Antibody Fv variants against a bacterial PadR family transcriptional regulator

The target was a bacterial PadR family transcriptional regulator: MPRSRLGELEEQVLLTVLRLGGESYAVPVARELGRLTAREVSPATAYMVLRRLEGRGLLVSSVGTPAPERGGRPRRFYRVVDEQALPALRESRNAMLALWDGLEARLGPS

The starting Fv, numbered sequentially along each chain: VH: EVQLVQSGAEVKKPGSSVKVSCKASGGQFSESKISWVRQAPGQGLEWMGVINVAFRMTNYAQKFQGRVTITADESTSTAYMELSSLRSEDTAVYYCARTGEDLTKGTLLYWGQGTLVTVSS VL: NFMLTQPHSVSESPGKTVTISCTRSSGNIGSSYVQWYQQRPGSAPTTVIYENSKRPSGVPDRFSGSIDSSSNSASLTISGLKTEDEADYYCQSRDVSTYSVVFGGGTKLTVL

Computed backbone of the complex, before any changes:
Amino acid sequence: MPRSRLGELEEQVLLTVLRLGGESYAVPVARELGRLTAREVSPATAYMVLRRLEGRGLLVSSVGTPAPERGGRPRRFYRVVDEQALPALRESRNAMLALWDGLEARLGPS
Amino acid sequence: EVQLVQSGAEVKKPGSSVKVSCKASGGQFSESKISWVRQAPGQGLEWMGVINVAFRMTNYAQKFQGRVTITADESTSTAYMELSSLRSEDTAVYYCARTGEDLTKGTLLYWGQGTLVTVSS
Amino acid sequence: NFMLTQPHSVSESPGKTVTISCTRSSGNIGSSYVQWYQQRPGSAPTTVIYENSKRPSGVPDRFSGSIDSSSNSASLTISGLKTEDEADYYCQSRDVSTYSVVFGGGTKLTVL
């Protein structure tokens, strides 16, 4: 059965979780994604995308205990479901590579 | 503050197994990752594997795959590392180490005191 | 997995500055964070640098870390050397493809 295509931010967040070891939570995901893409990414944005990916069956989560700081909310930890996530990512990568094919020279050297 | 206290030194015969414990206090054990790292006499640090306690997921260094088992007991806040089919080359100090709550993957911020395992006939 | 290569030993006088290198054999140094650990004789390691350049609470600001894409390496720099800095130092990174933790071979720092 065909799967829904990953949105750009969904792909980026999913890849970021994989780069962090296959499991993470919103704060490190936002920081690492922001670092690698050179943009500001808030933990709230990362959390919204993580929840959406979980709803699509690409992640599973577990709820931790509340943070010790004032009014801290419990952390929700997310893990990649490889059987679902890796094929979706491969499809996205292959489509993008096909679109780039033959165009690299037009970008020129660095 | 996070503390990791390991079980005491052990002397083992070749071919046997050893199980080292690592009791955590402070912080939130259920949200932690516990790595095991060994150091043979006069040698460097060698990573053996890790457990993600929340998901009970393990990842082992290829060198130890098939001989190492890492487990965790949330009710006692204790991680365990069992190494089987011991050889003299397994003589080392074995450390447990835990990531900090605010640190990204791969940082071993809190270390246990180490457990000497001696394998001799 | 890739390897992280460190010099076997370095030495320098108190008050001076030393830099310990950590070169990654394959793949990009920037693909994963680099950590640095200090191990004094008879003690467990402790973290002095995480996420390439950050210091845990309690680590003096004379310890600094950096990465350099052109040499594919990380560096630990210790300024204002003190005799208590005499220790073994290990860099560490992660292999994103296997999720393995990789340590450098270690560097013995002697403060003369």

All structures and binding outcomes described here were predicted by computation, not measured.

The first mutant carried heavy-chain N52D, and predicted binding was greatly reduced. Asn52, in CDR-H2, had rested against target Glu23 and hydrogen-bonded to it. The mutant could not be placed reliably on the target, but the likely trouble was that aspartate removed a hydrogen-bond donor and set one negative charge beside another.

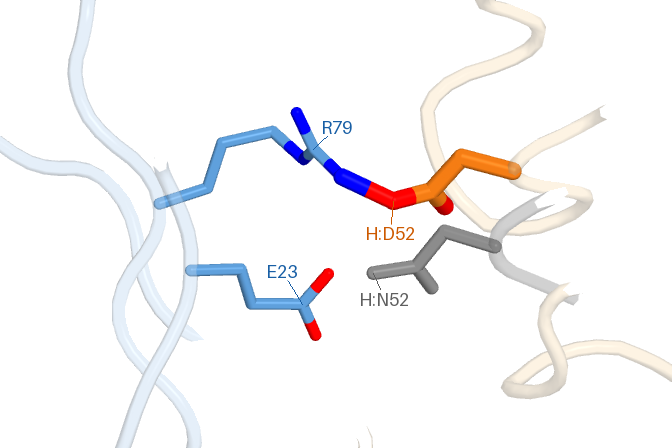
Heavy-chain N52D near target Glu23 and Arg79, with the old side chain in gray, the new one in orange and target residues in blue. Each close-up shows one of several predicted models, with close polar atoms joined by dashes; the text goes by what most predictions agree on, which may be fewer bonds.

Light-chain V96A made the Fv far less likely to bind, by the model. Val96, in CDR-L3, had leaned on target Arg19, and with alanine no dependable binding geometry emerged. Arginine offers a long aliphatic stem for packing, which a single methyl group was probably too small to cover.

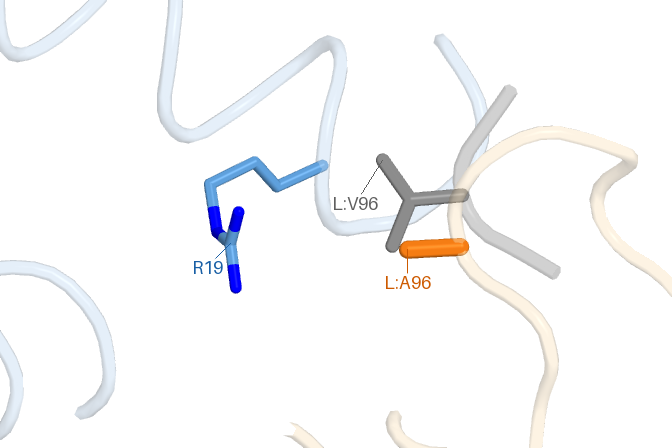
Light-chain V96A beside target Arg19.

With heavy-chain Q28H and light-chain K54N and V96W together, the modelled interface deteriorated badly. Heavy-chain Gln28 had hydrogen-bonded to target Thr65, light-chain Lys54 had sat near the like charge of target Arg31, and light-chain Val96 had touched target Arg19. Removing a repulsion should be harmless, whereas tryptophan might crowd a site suited to valine. Without a trustworthy structure, however, none of the three could be singled out.

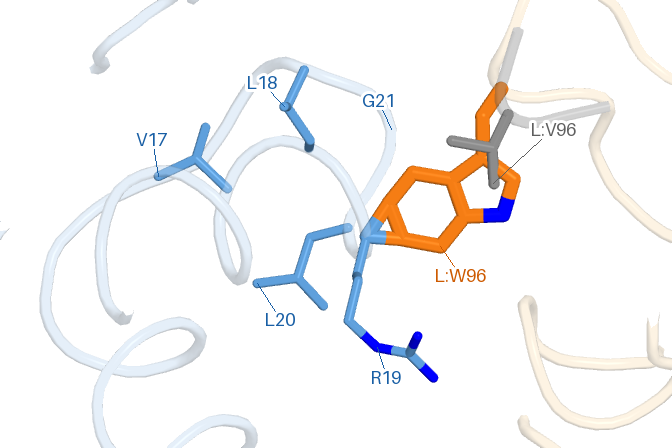
Light-chain V96W near target Val17 through Gly21, with the earlier binder superimposed on the new pose.

Heavy-chain F55Y with light-chain Y33W and R94Y left predicted binding about the same. Heavy-chain Phe55, in CDR-H2, had nestled among target Glu23, Ser62, Phe77, Tyr78 and Arg79, and tyrosine kept only Glu23 and Phe77. Heavy-chain Glu31 and Asn52 also lost some packing, while heavy-chain Asp102 gained a hydrogen bond to target Tyr25. Light-chain Trp33 lay against target Arg35 as the tyrosine had, and light-chain position 94 stayed peripheral. The starting Fv remained the best design so far.

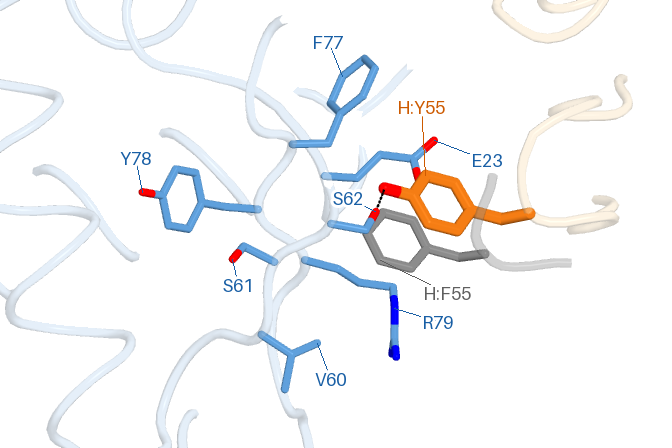
Heavy-chain F55Y among target Glu23, Ser62, Phe77, Tyr78 and Arg79.

With heavy-chain A54I, the modelled interface improved greatly. Ala54, in CDR-H2, had made no consistent contact, whereas isoleucine reached target Ser62 and Phe77. The larger hydrophobic side chain presumably filled unused space and extended the patch already covered by heavy-chain Phe55. This mutant became the best design so far, and Ile54 was carried forward.

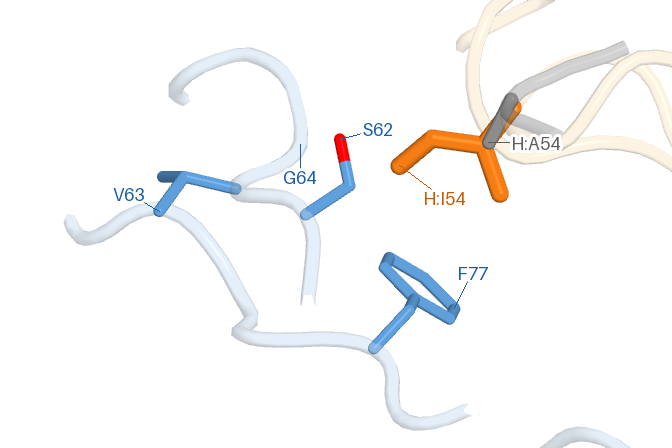
Heavy-chain A54I beside target Ser62, Val63, Gly64 and Phe77.

Heavy-chain F55Y, made alone on this new background, sharply reduced predicted binding. Phe55 had still occupied its site between target Glu23, Ser62 and the strand from Phe77 to Arg79, but the tyrosine mutant gave no convincing complex. The added hydroxyl may have been hard to accommodate there. Its earlier tolerance could have reflected either the smaller neighbor at heavy-chain position 54 or the accompanying light-chain mutations.

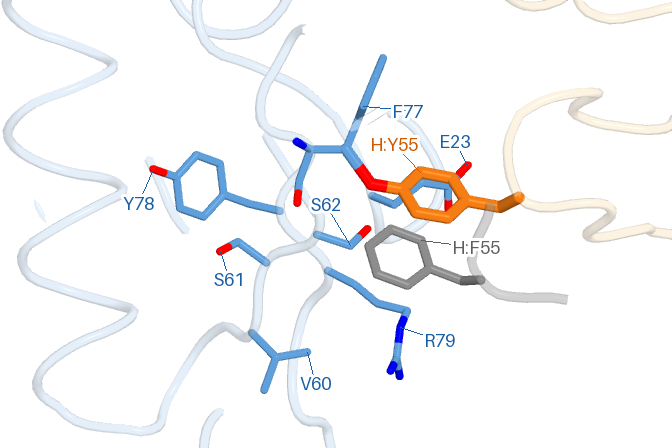
Heavy-chain F55Y with target Glu23, Val60 through Ser62, and Phe77 through Arg79.

A mutant combining heavy-chain M57K with light-chain V96Y and Y99Q was less likely to bind, by the model. Heavy-chain Lys57 kept the methionine's contact with target Arg79 and formed a salt bridge to target Glu23, but heavy-chain Lys105 lost its hold on that glutamate. In CDR-L3, Tyr96 still met target Arg19, while Gln99 preserved the hydrogen bond to the target Leu18 backbone but lost the tyrosine's packing against that residue. The salt bridge had merely changed hands, and thinner packing may have contributed, though no mutation was isolated.

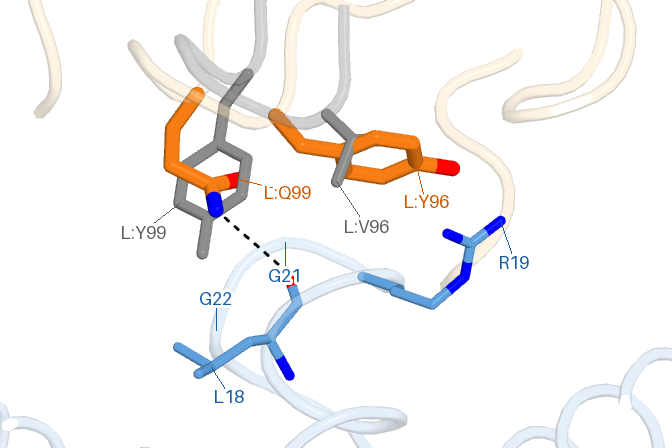
Light-chain Y99Q and V96Y near target Leu18, Arg19, Gly21 and Gly22.

Predicted binding was essentially unchanged by light-chain Y33F. This CDR-L1 ring still lay against target Arg35, although the hydrogen bond to it disappeared with the hydroxyl. That bond apparently contributed little, and the mutation was not kept.

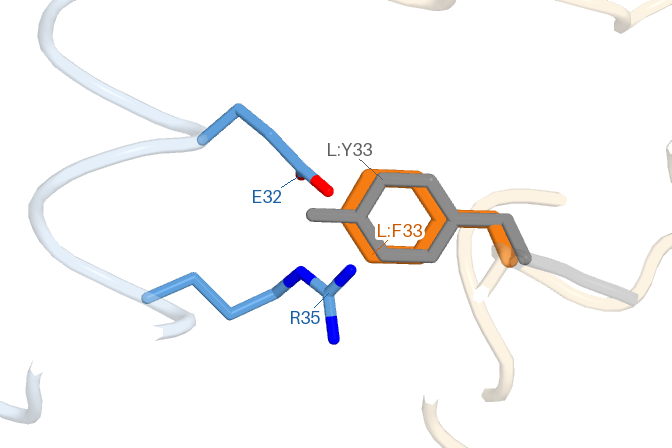
Light-chain Y33F beside target Glu32 and Arg35.

Heavy-chain N52D, now in the presence of Ile54, reduced predicted binding. This time the complex could be interpreted: Asp52 still touched target Glu23, but a close approach of like charges had replaced the hydrogen bond. Both backgrounds thus favored the neutral amide opposite this glutamate.

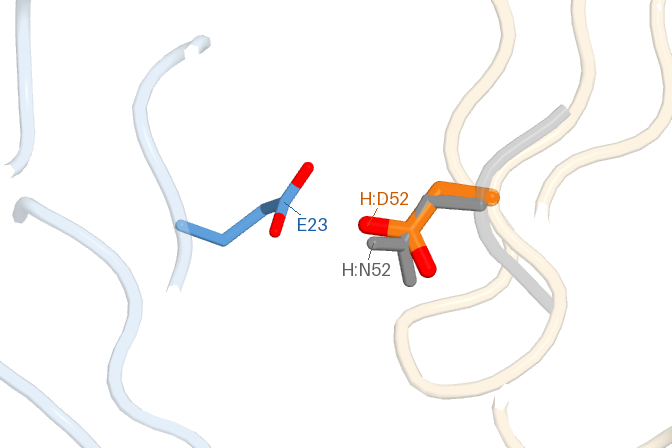
Heavy-chain N52D next to target Glu23.

When heavy-chain E31Y, I54T and D102Y were combined, the modelled interface deteriorated severely. Tyr31, in CDR-H1, spread over target Gly64, Thr65, Pro74, Arg75 and Phe77, but gave up the glutamate's salt bridges to target Arg70 and Arg75. Heavy-chain Thr54 retained target Phe77 and lost Ser62. In CDR-H3, Tyr102 only grazed the target, its backbone no longer bonded to target Arg31, and Lys105 let go of target Glu23. The new aromatic packing seemingly could not repay these losses, although the blame could not be apportioned.

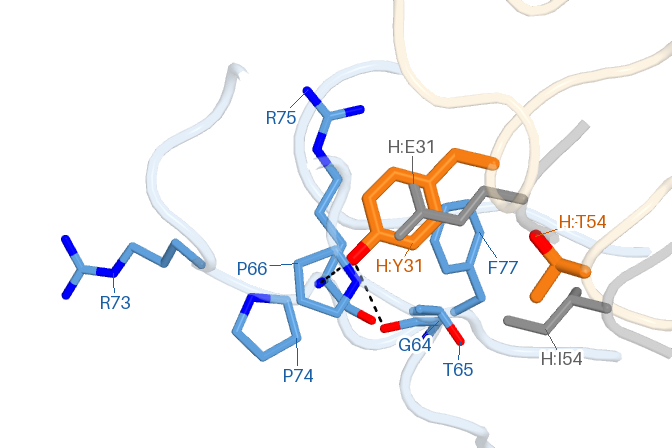
Heavy-chain E31Y and I54T near target Gly64, Thr65, Pro74, Arg75 and Phe77.

Heavy-chain E101W made little difference to predicted binding. Glu101, in CDR-H3, had formed salt bridges with target Arg70 and Arg75, along with backbone hydrogen bonds to target Tyr25 and Arg75. Tryptophan instead covered target Glu23, Ser24, Tyr25 and Phe77, while heavy-chain Lys105 lost its contacts with Glu23. This looked like an even exchange of charge pairing for buried surface, and the glutamate was retained.

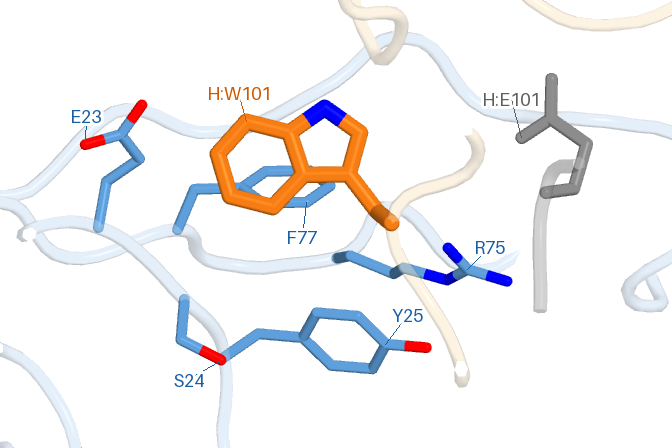
Heavy-chain E101W with target Glu23, Ser24, Tyr25, Arg75 and Phe77, the earlier binder overlaid on the new pose.

The heavy-chain F55R mutant was much less likely to bind, by the model. The phenyl ring's broad contact around target Phe77 gave way to a complex too uncertain to interpret. A flexible, charged side chain was probably a poor substitute, particularly next to target Arg79.

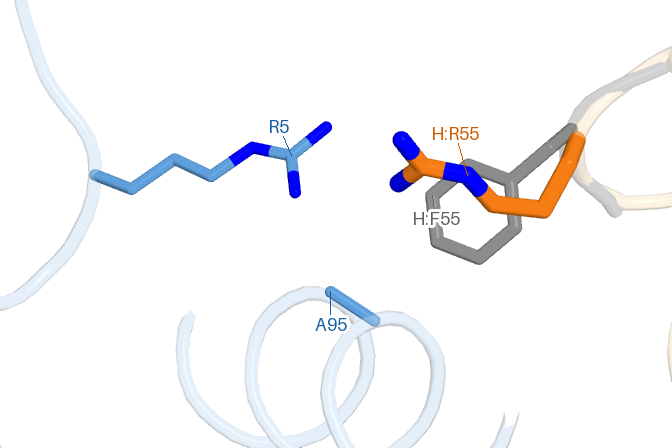
Heavy-chain F55R with target Arg5 and Ala95, the earlier binder superimposed on the new pose.

After heavy-chain S30G, predicted binding held steady. Ser30, in CDR-H1, had hydrogen-bonded to target Thr65, and glycine made no lasting contact. The bond to this target loop seemed dispensable, perhaps because water could replace it, but its removal brought no gain and serine stayed.

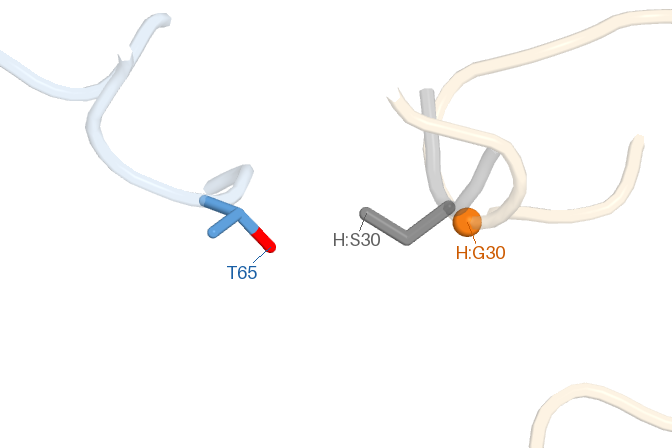
Heavy-chain S30G beside target Thr65.

Heavy-chain K105P improved predicted binding. Lys105, in CDR-H3, had touched target Leu20, Glu23 and Ser24, engaging Glu23 through both a salt bridge and a hydrogen bond to its backbone. Proline kept only the Leu20 contact. Around it, heavy-chain Asp102 gained hydrogen bonds to target Tyr25 and heavy-chain Met57 settled against target Glu23, while a few contacts lapsed, including that of heavy-chain Ile54 with target Ser62. Proline may have stiffened the loop in a useful shape, and the lysine may have been redundant beside a glutamate that had other partners. This became the best design so far.

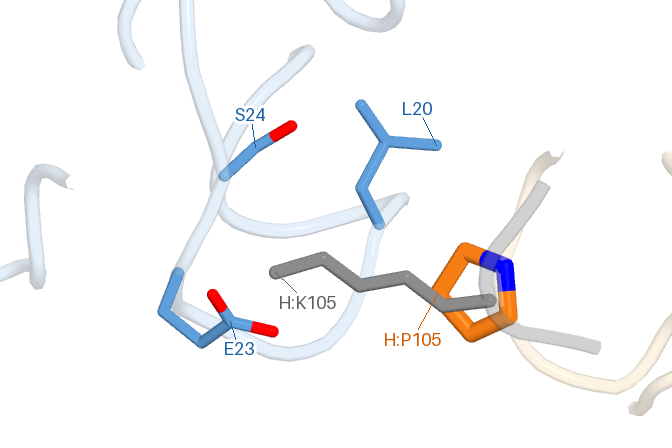
Heavy-chain K105P near target Leu20, Glu23 and Ser24.

Adding heavy-chain Q28I with light-chain Y33Q and R94Y made the Fv more likely to bind, by the model. Heavy-chain Gln28 had rested on target Ala67, whereas isoleucine only brushed that loop. Light-chain Gln33 maintained the packing against target Arg35. Light-chain Tyr94 lost the arginine's hydrogen bond to the target Arg19 backbone, and the salt bridge from light-chain Glu51 to target Arg31 also disappeared. These contacts did not explain the gain, and all three mutations were carried forward together in the best design so far.

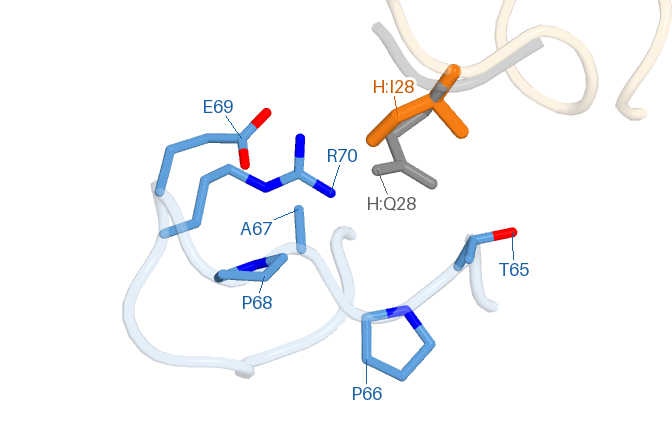
Heavy-chain Q28I alongside the target loop from Thr65 to Arg70.

Heavy-chain S30G, repeated on this background, left predicted binding about level. The hydrogen bond to target Thr65 was lost again. Elsewhere, light-chain Glu51 regained its salt bridge to target Arg31, while light-chain Lys54 brought a like charge near the same arginine. The mutation was not retained.

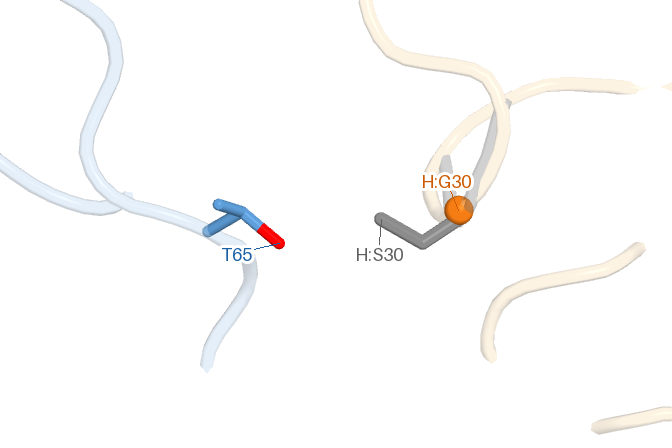
Heavy-chain S30G and target Thr65.

With heavy-chain F55I and E101R plus light-chain S31T, the modelled interface deteriorated. Heavy-chain Ile55 touched only target Glu23, abandoning the strand surface that phenylalanine had covered. Heavy-chain Arg101 replaced salt bridges to target Arg70 and Arg75 with a positive charge near Arg75. Light-chain Thr31 preserved the serine's hydrogen bonds to target Arg19 and Arg35 and added contact with target Leu36. The heavy-chain mutations were therefore the likelier causes, though neither was tested alone.

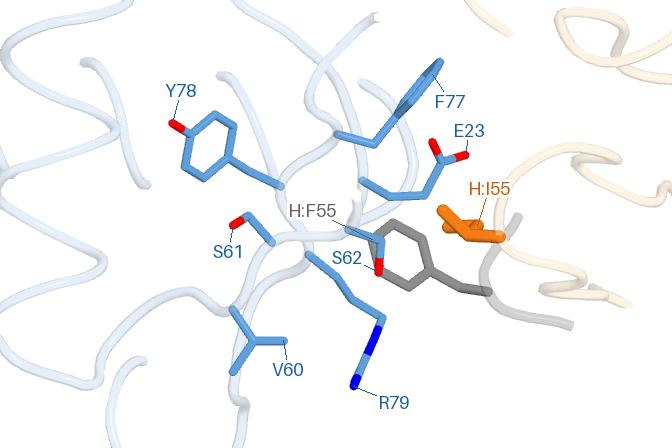
Heavy-chain F55I among target Glu23, Ser62, Phe77, Tyr78 and Arg79.

The best design overall carried heavy-chain Q28I, A54I and K105P with light-chain Y33Q and R94Y, and its predicted binding was greatly improved over the start.

Its sequence was: VH: EVQLVQSGAEVKKPGSSVKVSCKASGGIFSESKISWVRQAPGQGLEWMGVINVIFRMTNYAQKFQGRVTITADESTSTAYMELSSLRSEDTAVYYCARTGEDLTPGTLLYWGQGTLVTVSS VL: NFMLTQPHSVSESPGKTVTISCTRSSGNIGSSQVQWYQQRPGSAPTTVIYENSKRPSGVPDRFSGSIDSSSNSASLTISGLKTEDEADYYCQSYDVSTYSVVFGGGTKLTVL

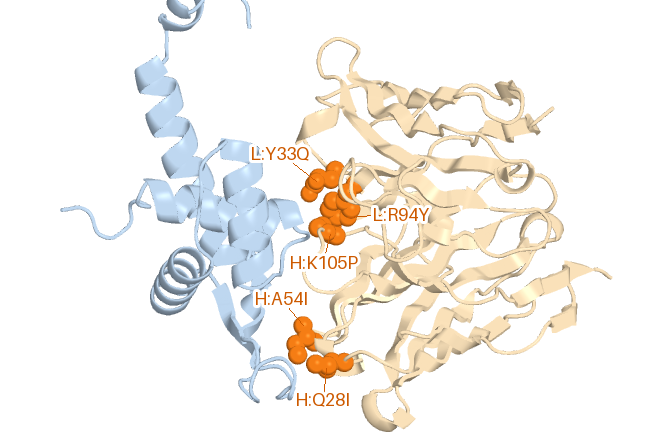
The whole final complex, with the target in pale blue, the binder in pale orange and side chains that differ from the start as orange spheres.

Against this target, the predictions most clearly favored hydrophobic packing from CDR-H2 onto the strand surface around target Phe77, with isoleucine at heavy-chain position 54 and phenylalanine at 55. Nearby, target Glu23 was best met by the neutral donor of heavy-chain Asn52, alongside a salt bridge from heavy-chain Lys33. Proline was preferred to lysine at heavy-chain position 105, against target Leu20. Acidic heavy-chain residues 31, 101 and 102 complemented the target's Arg70 and Arg75 patch, although tryptophan packing served about as well at 101.

On the light-chain side, the favored design placed Val96 against target Arg19 and Tyr99 against target Leu18 and Gly21. Light-chain position 33 accepted several side chains able to lie along target Arg35, and neither its hydrogen bond nor that of heavy-chain Ser30 appeared necessary. The predictions argued against aspartate at heavy-chain 52, replacing heavy-chain Phe55, and shrinking light-chain Val96. Less certainly, since the evidence came from combined mutations, they also disfavored a positive charge at heavy-chain 101, tyrosines in place of the acids at heavy-chain 31 and 102, and bulky aromatics at light-chain 96.